Q: The target is a GAF domain-containing protein, possibly just one domain of it: MNTLLVKQLRALIQDESNLIANLSNVSALLNAHFNQINWVGFYLWDDQDQELVLAPFQGKVACNRIPMGRGVCGSALQQQQTLIVPDVHAFAGHIACDSASRSEIVVPIIIDGHPFGVLDIDAPVTDRFTPEDQALLEACIDELKNVI

The starting design is a 70-residue minibinder: VLRAFSEKEQFYLQVLSIAARRKQRRNGGDNEEDDAVFAEVLAEATDVMQNTDDEEEIEEFVSELLDRLQ

Computed backbone of the complex, before any changes:
Amino acid sequence: MNTLLVKQLRALIQDESNLIANLSNVSALLNAHFNQINWVGFYLWDDQDQELVLAPFQGKVACNRIPMGRGVCGSALQQQQTLIVPDVHAFAGHIACDSASRSEIVVPIIIDGHPFGVLDIDAPVTDRFTPEDQALLEACIDELKNVI
Amino acid sequence: VLRAFSEKEQFYLQVLSIAARRKQRRNGGDNEEDDAVFAEVLAEATDVMQNTDDEEEIEEFVSELLDRLQ
Repeated sequence: MNTLLVKQLRALIQDESNLIANLSNVSALLNAHFNQINWVGFYLWDDQDQELVLAPFQGKVACNRIPMGRGVCGSALQQQQTLIVPDVHAFAGHIACDSASRSEIVVPIIIDGHPFGVLDIDAPVTDRFTPEDQALLEACIDELKNVI
Repeated sequence: VLRAFSEKEQFYLQVLSIAARRKQRRNGGDNEEDDAVFAEVLAEATDVMQNTDDEEEIEEFVSELLDRLQ
């Protein structure tokens, strides 16, 4: 999949090796691309503390740390697959970091079988995210992996 | 006289600017001569965006220009 979004992402991260710079620009790109979202950003896996830790994002203040298997982010990382949550209030184990969020998509980032982090996007309406969004975001993450 | 660009159009120009700078670096250019390539890319994109309000046409052009800058 080589859409305009993927080409823009590649242009932003190509020839840049600093992770914080790349995650910052990817968060900004995705925030500009998707309508009707209220948060987009990353959590990175901390091997020492065995939890996800807040990384670059766009949106309001968020939870600093999320345990493996907890919330949508921790569940997606544990399952090693993208989760689309139509209604976060109906999600078992939901962690309410932002009360305005109603739906969510989380794409896990796995490097050589090991957890690296997640891409997390929230929307203030239910049912915001589709399988097409999943395919597009997974293509974006595949590109991001090339510079990690 | 130039029209104001939307936030989306401004974002396309920002990404194109970054892509153009990186292509110049890959070619090993000096900043002064490299500024001419950068200015040419922005002038081309600006001209297209000024002369059409068809979003699909703008997206196709930006996509093609990003391909040229890889």

A: All structures and binding outcomes here come from computation, and none from measurement.

Q: What does V to M at binder position 15 do?

A: The substitution is computed to be unfavorable. V15, on the binder's first helix, rests against the target's Q8 and L12, whereas the mutant has no reliable pose. Longer, more flexible methionine may fit this spot less well than a compact, branched side chain.

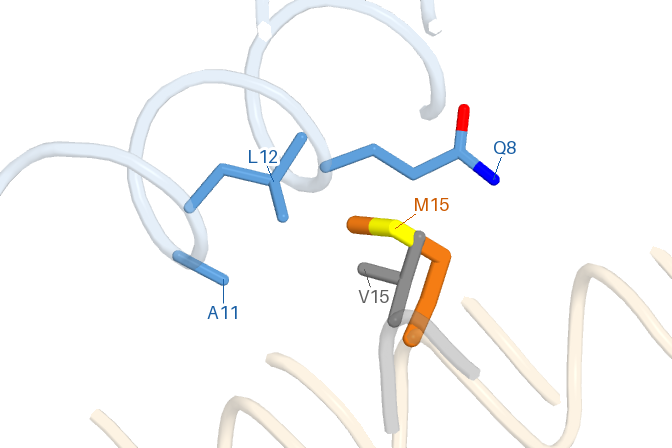
V to M at position 15 beside target Q8, A11 and L12, with the old side chain gray, the new one orange and target residues blue. Throughout, dashed lines are the polar contacts of just the one model drawn; the discussion ignores those that don't recur across predictions.

Q: And R to I at position 22?

A: The predicted effect is strongly negative. R22, also on the first helix, hydrogen-bonds to the target's backbone at A11, L12 and Q14 and lies against Q14. Isoleucine's side chain cannot donate hydrogen bonds, which probably explains why no convincing placement emerges.

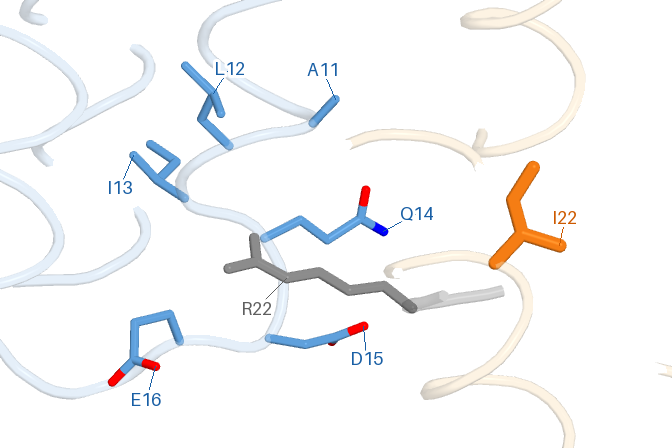
R to I at position 22, overlaid on the earlier pose, near target A11 through E16.

Q: How about V to I at position 15, A to F at 19 and S to G at 63?

A: This is a much poorer predicted binder, with no dependable pose. Beforehand, the binder's A19 only grazes target A11, and its third-helix S63 hydrogen-bonds to target K7. Phenylalanine might crowd the interface and glycine gives up that bond, but their effects cannot be separated from isoleucine's.

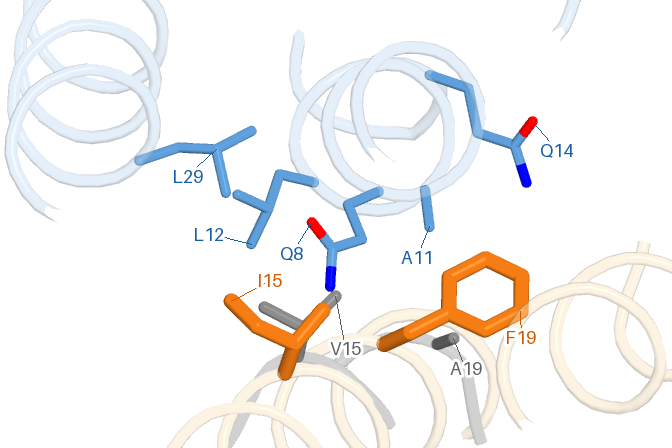
V to I at position 15 and A to F at 19, with target Q8, A11 and L12.

Q: What about D to G at position 67 with Q to S at 70?

A: The pair is computed to be unfavorable. The binder's D67 forms a salt bridge with target K7, while glycine holds no lasting contact. The terminal residue merely shifts from brushing target R10 to brushing Q14, so the lost charge pair is the likelier cause.

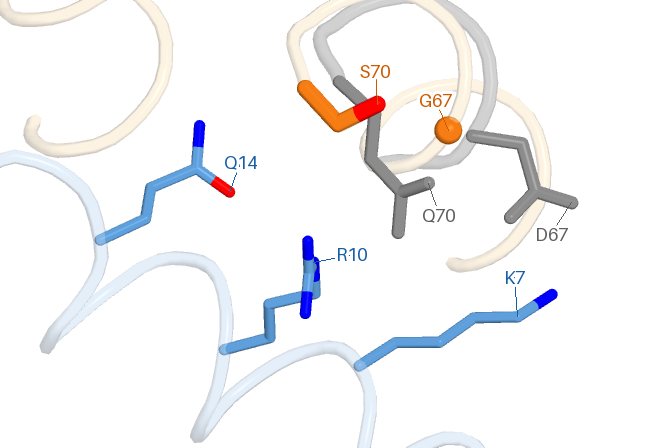
D to G at position 67 and Q to S at 70, with target K7, R10 and Q14.

Q: R to W at position 22 with Q to E at 70?

A: The predicted effect is strongly negative, and the pose becomes uncertain. Rigid tryptophan probably cannot reproduce arginine's bonds to the target backbone, though a contribution from the new terminal glutamate cannot be excluded.

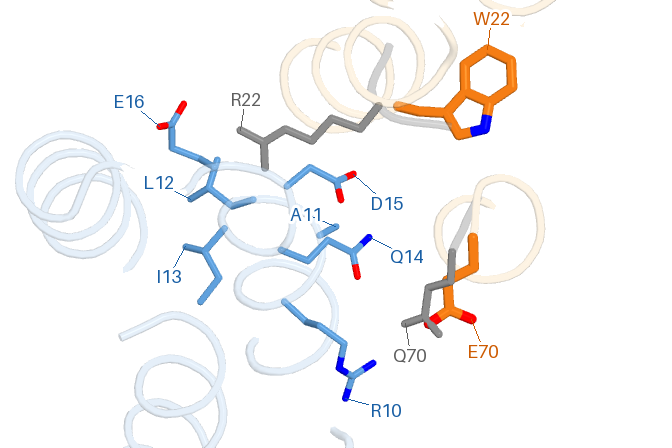
R to W at position 22 and Q to E at 70, with target R10 through E16.

Q: F to L at position 11, R to K at 21 and R to K at 22?

A: This mutant is a far poorer predicted binder. On the binder's first helix, F11 originally lies against target L29 and A32, R21 has no regular partner, and R22 holds the target backbone. Each substitution is conservative, yet together they leave no trustworthy pose, so the cause is unresolved.

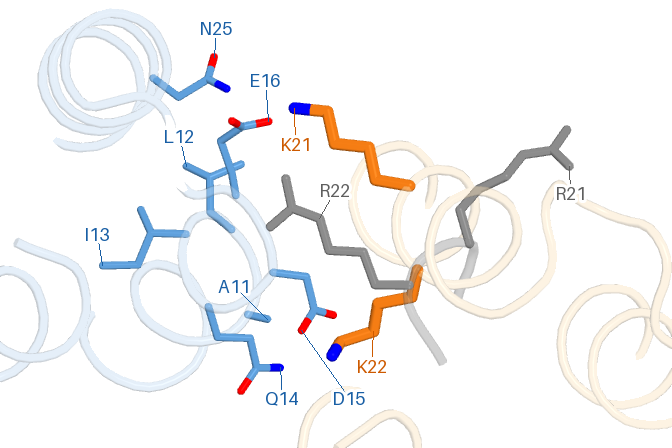
R to K at positions 21 and 22, with target A11 through E16 and N25.

Q: How does R to H at position 22 fare with D to G at 67?

A: It is computed to be highly unfavorable, with no credible placement. Histidine may be too short to reach the target backbone as arginine does, and glycine cannot pair with target K7, so two polar anchors are probably disturbed at once.

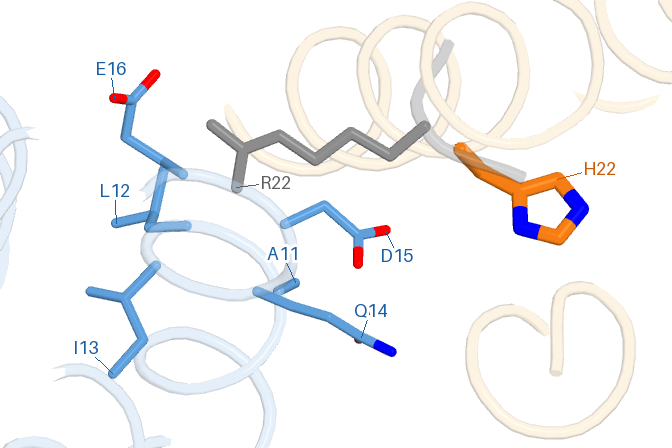
R to H at position 22, overlaid on the earlier pose, near target A11 through E16.

Q: Y to F at position 12, R to M at 22 and V to L at 62?

A: The predicted effect is negative. Binder residue 12 moves from target L4 to Q8, and residue 62 loosens its contact with L4. M22 lies against target D15 and E16 without the backbone hydrogen bonds, while binder A19 settles onto A11. Both the missing bonds and the reduced cover over L4 could matter.

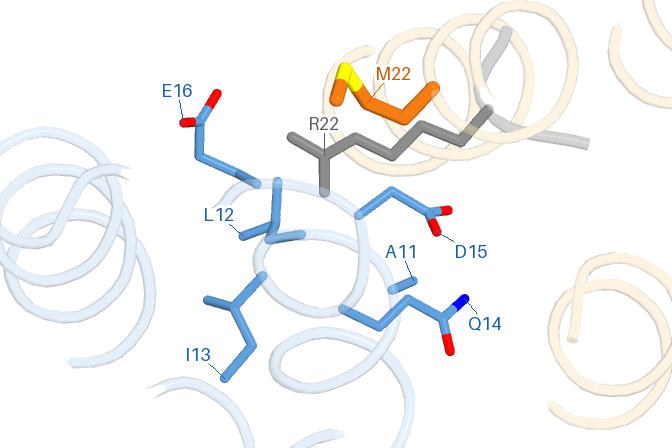
R to M at position 22, with target A11 through E16.

Q: S to Y at position 63 with D to E at 67?

A: That makes a poorer predicted binder. Tyrosine trades serine's hydrogen bond with target K7 for one with N2 and touches T3, L4 and K7. The binder's E67 keeps the salt bridge, and its Q70 gains a bond to K7. These added contacts do not explain the decline.

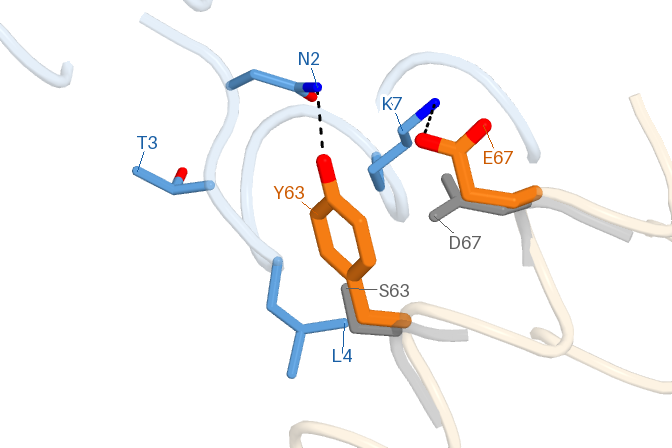
S to Y at position 63 and D to E at 67, with target N2, T3, L4 and K7.

Q: What does R to K at position 22 do alone?

A: It is computed to be favorable, and this mutant becomes the running best. Lysine keeps the hydrogen bonds to the backbone of target A11, L12 and Q14, and still lies against Q14. A long, positively charged donor appears to suit the exposed carbonyls where that target helix ends, though the contacts do not show why lysine beats arginine. The earlier triple mutant's setback thus seems to involve its other substitutions.

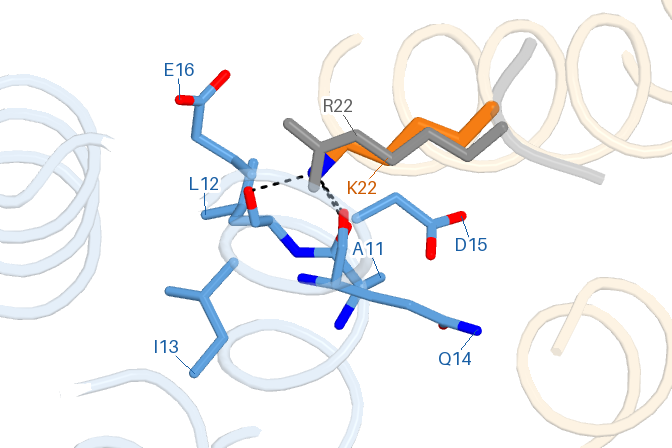
R to K at position 22, with target A11 through E16.

Q: On that background, F to L at position 11, D to A at 47 and E to Q at 55?

A: The predicted effect is strongly negative. Binder L11 keeps target L29 but loses A32, while positions 47 and 55 have no steady partner before or after. The binder's K22 lets go of target Q14 and touches D15, its I18 leaves L12, and its Y12 picks up Q8. The first helix seems to shift, but no single substitution can be blamed.

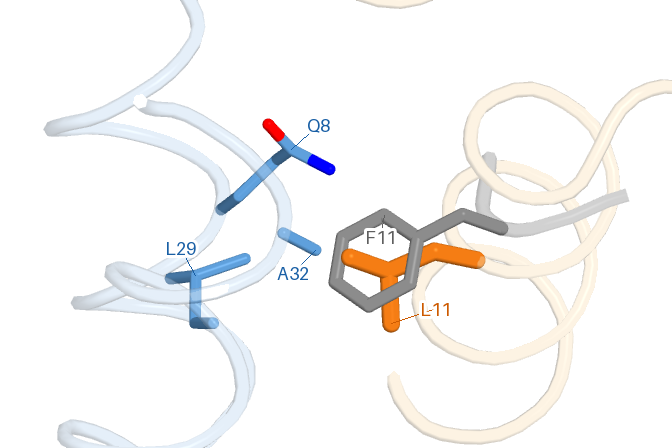
F to L at position 11, with target Q8, L29 and A32.

Q: E to A at position 57 with Q to N at 70?

A: This is a better predicted binder, and both substitutions enter the running best. Binder Q70 only skims target R10 and Q14, whereas N70 hydrogen-bonds to K7's backbone and to Q14, and rests on A11 and Q14. Binder V15 loses target L12. The shorter amide plausibly secures the binder's end, although A57, which makes no regular target contact, could contribute indirectly.

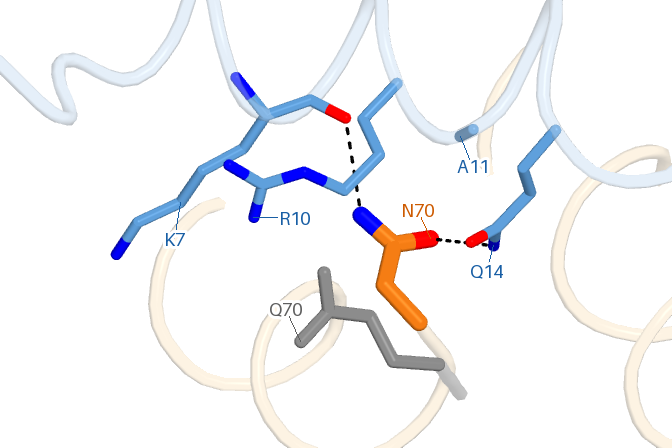
Q to N at position 70, with target K7, R10, A11 and Q14.

Q: Y to N at position 12, V to I at 15 and A to G at 43?

A: Predicted binding is essentially unchanged, so the running best stays. Binder N12 replaces tyrosine's packing against target L4 with a hydrogen bond to Q8, and I15 touches Q8 as valine does. Position 43 remains without a partner, and binder N70 no longer rests on Q14. Gains and losses may cancel.

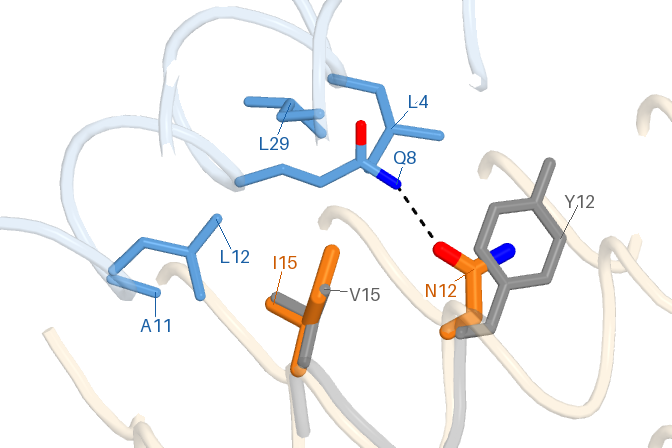
Y to N at position 12 and V to I at 15, with target L4, Q8 and L12.

Q: I to L at position 18, E to Q at 59 and D to E at 67?

A: The combination is computed to be very unfavorable. Binder residues 18, 59 and 67 keep their respective target partners, L12, L4 and K7, and E67 adds a bond to N2. However, binder N70 loses its bond to K7's backbone and its packing against A11 and Q14, which may account for part of the drop.

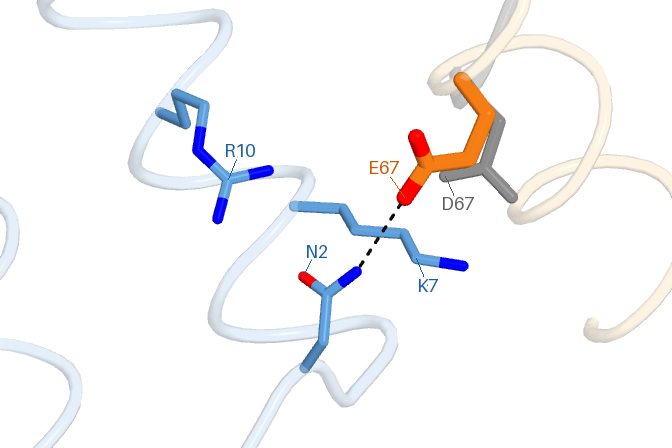
D to E at position 67, with target N2, K7 and R10.

Q: D to I at position 34?

A: The predicted effect is negative. This position on the binder's second helix has no steady target contact with either side chain, yet the same N70 contacts disappear. An indirect effect on the binder's fold or placement is possible.

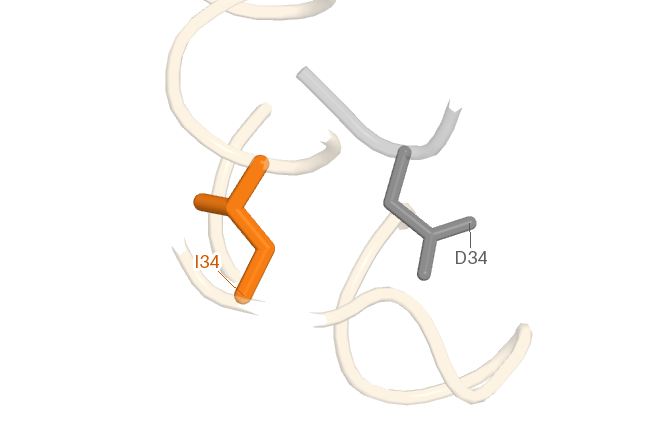
D to I at position 34, with the old binder overlaid on the new pose and no target residue close enough to draw.

Q: And N to D at position 31 together with D to I at 34?

A: This too is a poorer predicted binder. Neither loop position 31 nor position 34 engages the target. The binder's R26 gains a hydrogen bond to target Q14, but its N70 loses those contacts again. The resemblance to the previous mutant points toward isoleucine.

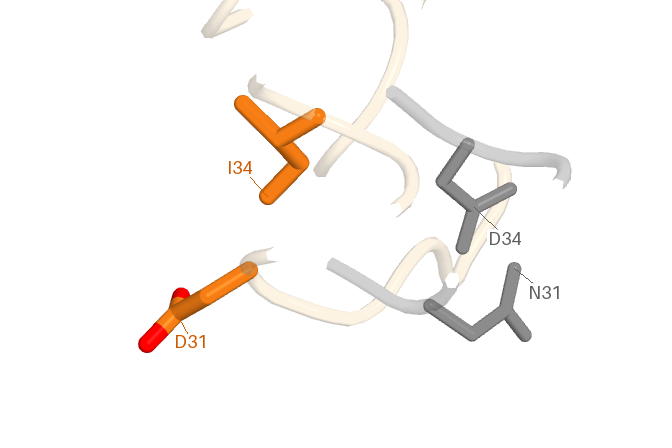
N to D at position 31 and D to I at 34, with the old binder overlaid on the new pose and no target residue close enough to draw.

Q: Q to K at position 10, F to L at 11 and V to I at 15?

A: The set is computed to be favorable, and all three join the running best. Binder I15 reaches target L12 as well as Q8, although binder I18 loses L12. The binder's L11 only grazes L29 and A32, and position 10 still has no steady partner. Isoleucine's extra carbon may fill the space better, but substitutions at 11 and 15 also appear in poorer mutants, so the benefit seems to depend on context.

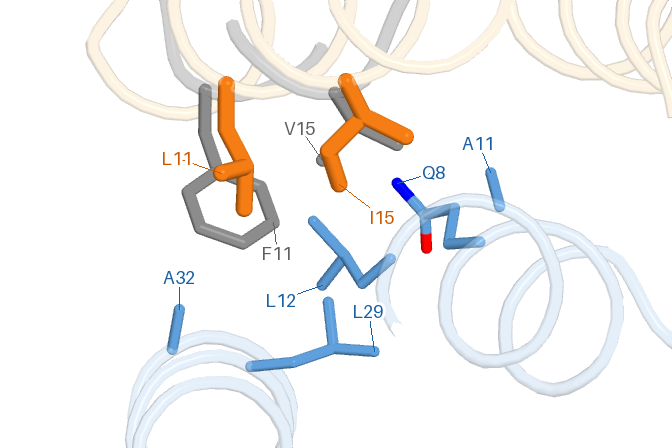
F to L at position 11 and V to I at 15, with target Q8, L12, L29 and A32.

Q: N to D at position 31 by itself?

A: The predicted effect is neutral, and it is not carried forward. Neither side chain holds a target contact, which suggests this binder loop tolerates the added charge.

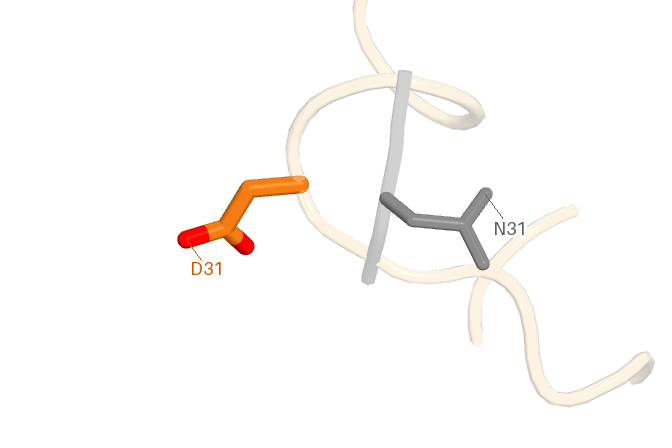
N to D at position 31, with no target residue close enough to draw.

Q: Y to N at position 12, N to Q at 27 and E to D at 59?

A: Predicted binding stays about level, leaving the running best in place. Binder N12 again swaps target L4 for a bond to Q8, D59 still touches L4, and position 27 remains unengaged. Binder N70 loses K7's backbone and A11 at no evident net cost, so those contacts alone do not decide the outcome.

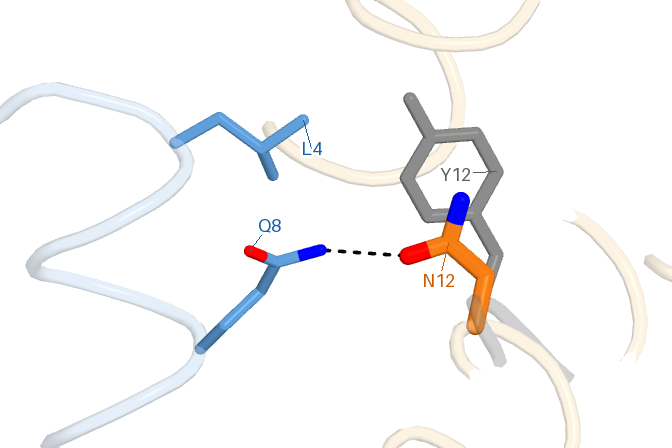
Y to N at position 12, with target L4 and Q8.

Q: Which design is best overall?

A: It carries Q to K at position 10, F to L at 11, V to I at 15, R to K at 22, E to A at 57 and Q to N at 70. It is a far better predicted binder than the start, with a confidently modelled interface: VLRAFSEKEKLYLQILSIAARKKQRRNGGDNEEDDAVFAEVLAEATDVMQNTDDEEAIEEFVSELLDRLN

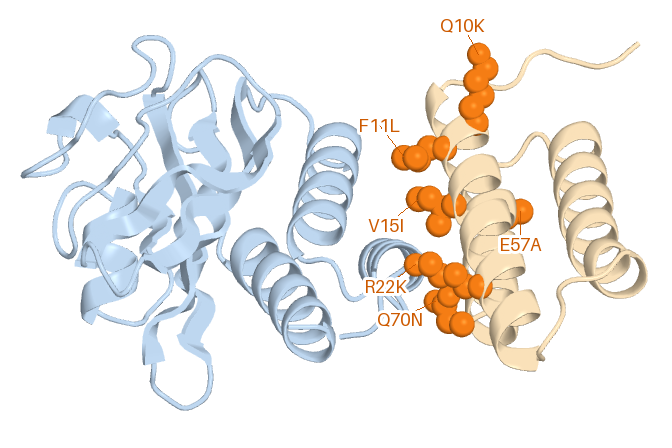
The final complex, with the target pale blue, the binder pale orange and side chains that differ from the start as orange spheres.

Q: What does this target want from a binder?

A: The predictions favor a long, positively charged donor at binder position 22, preferably lysine, for the target backbone at A11, L12 and Q14. They favor a branched hydrophobic residue at 15 against target Q8 and L12, and, more tentatively, asparagine at 70 beside K7 and A11.

The best model also holds target K7 with the binder's S63 and D67, covers K7 and Q8 with L66, and pairs target D15 with R26. Binder Y12, E59 and V62 surround target L4, though mutants with asparagine at 12 hold level and position 11 need not be aromatic.

The predictions argue against methionine at 15, nonpolar or ring-bearing residues at 22, and isoleucine at 34. Glycine or glutamate at 67 and glycine or tyrosine at 63 also warrant caution, though each appears only alongside other substitutions. Extra contacts alone do not guarantee better predicted binding.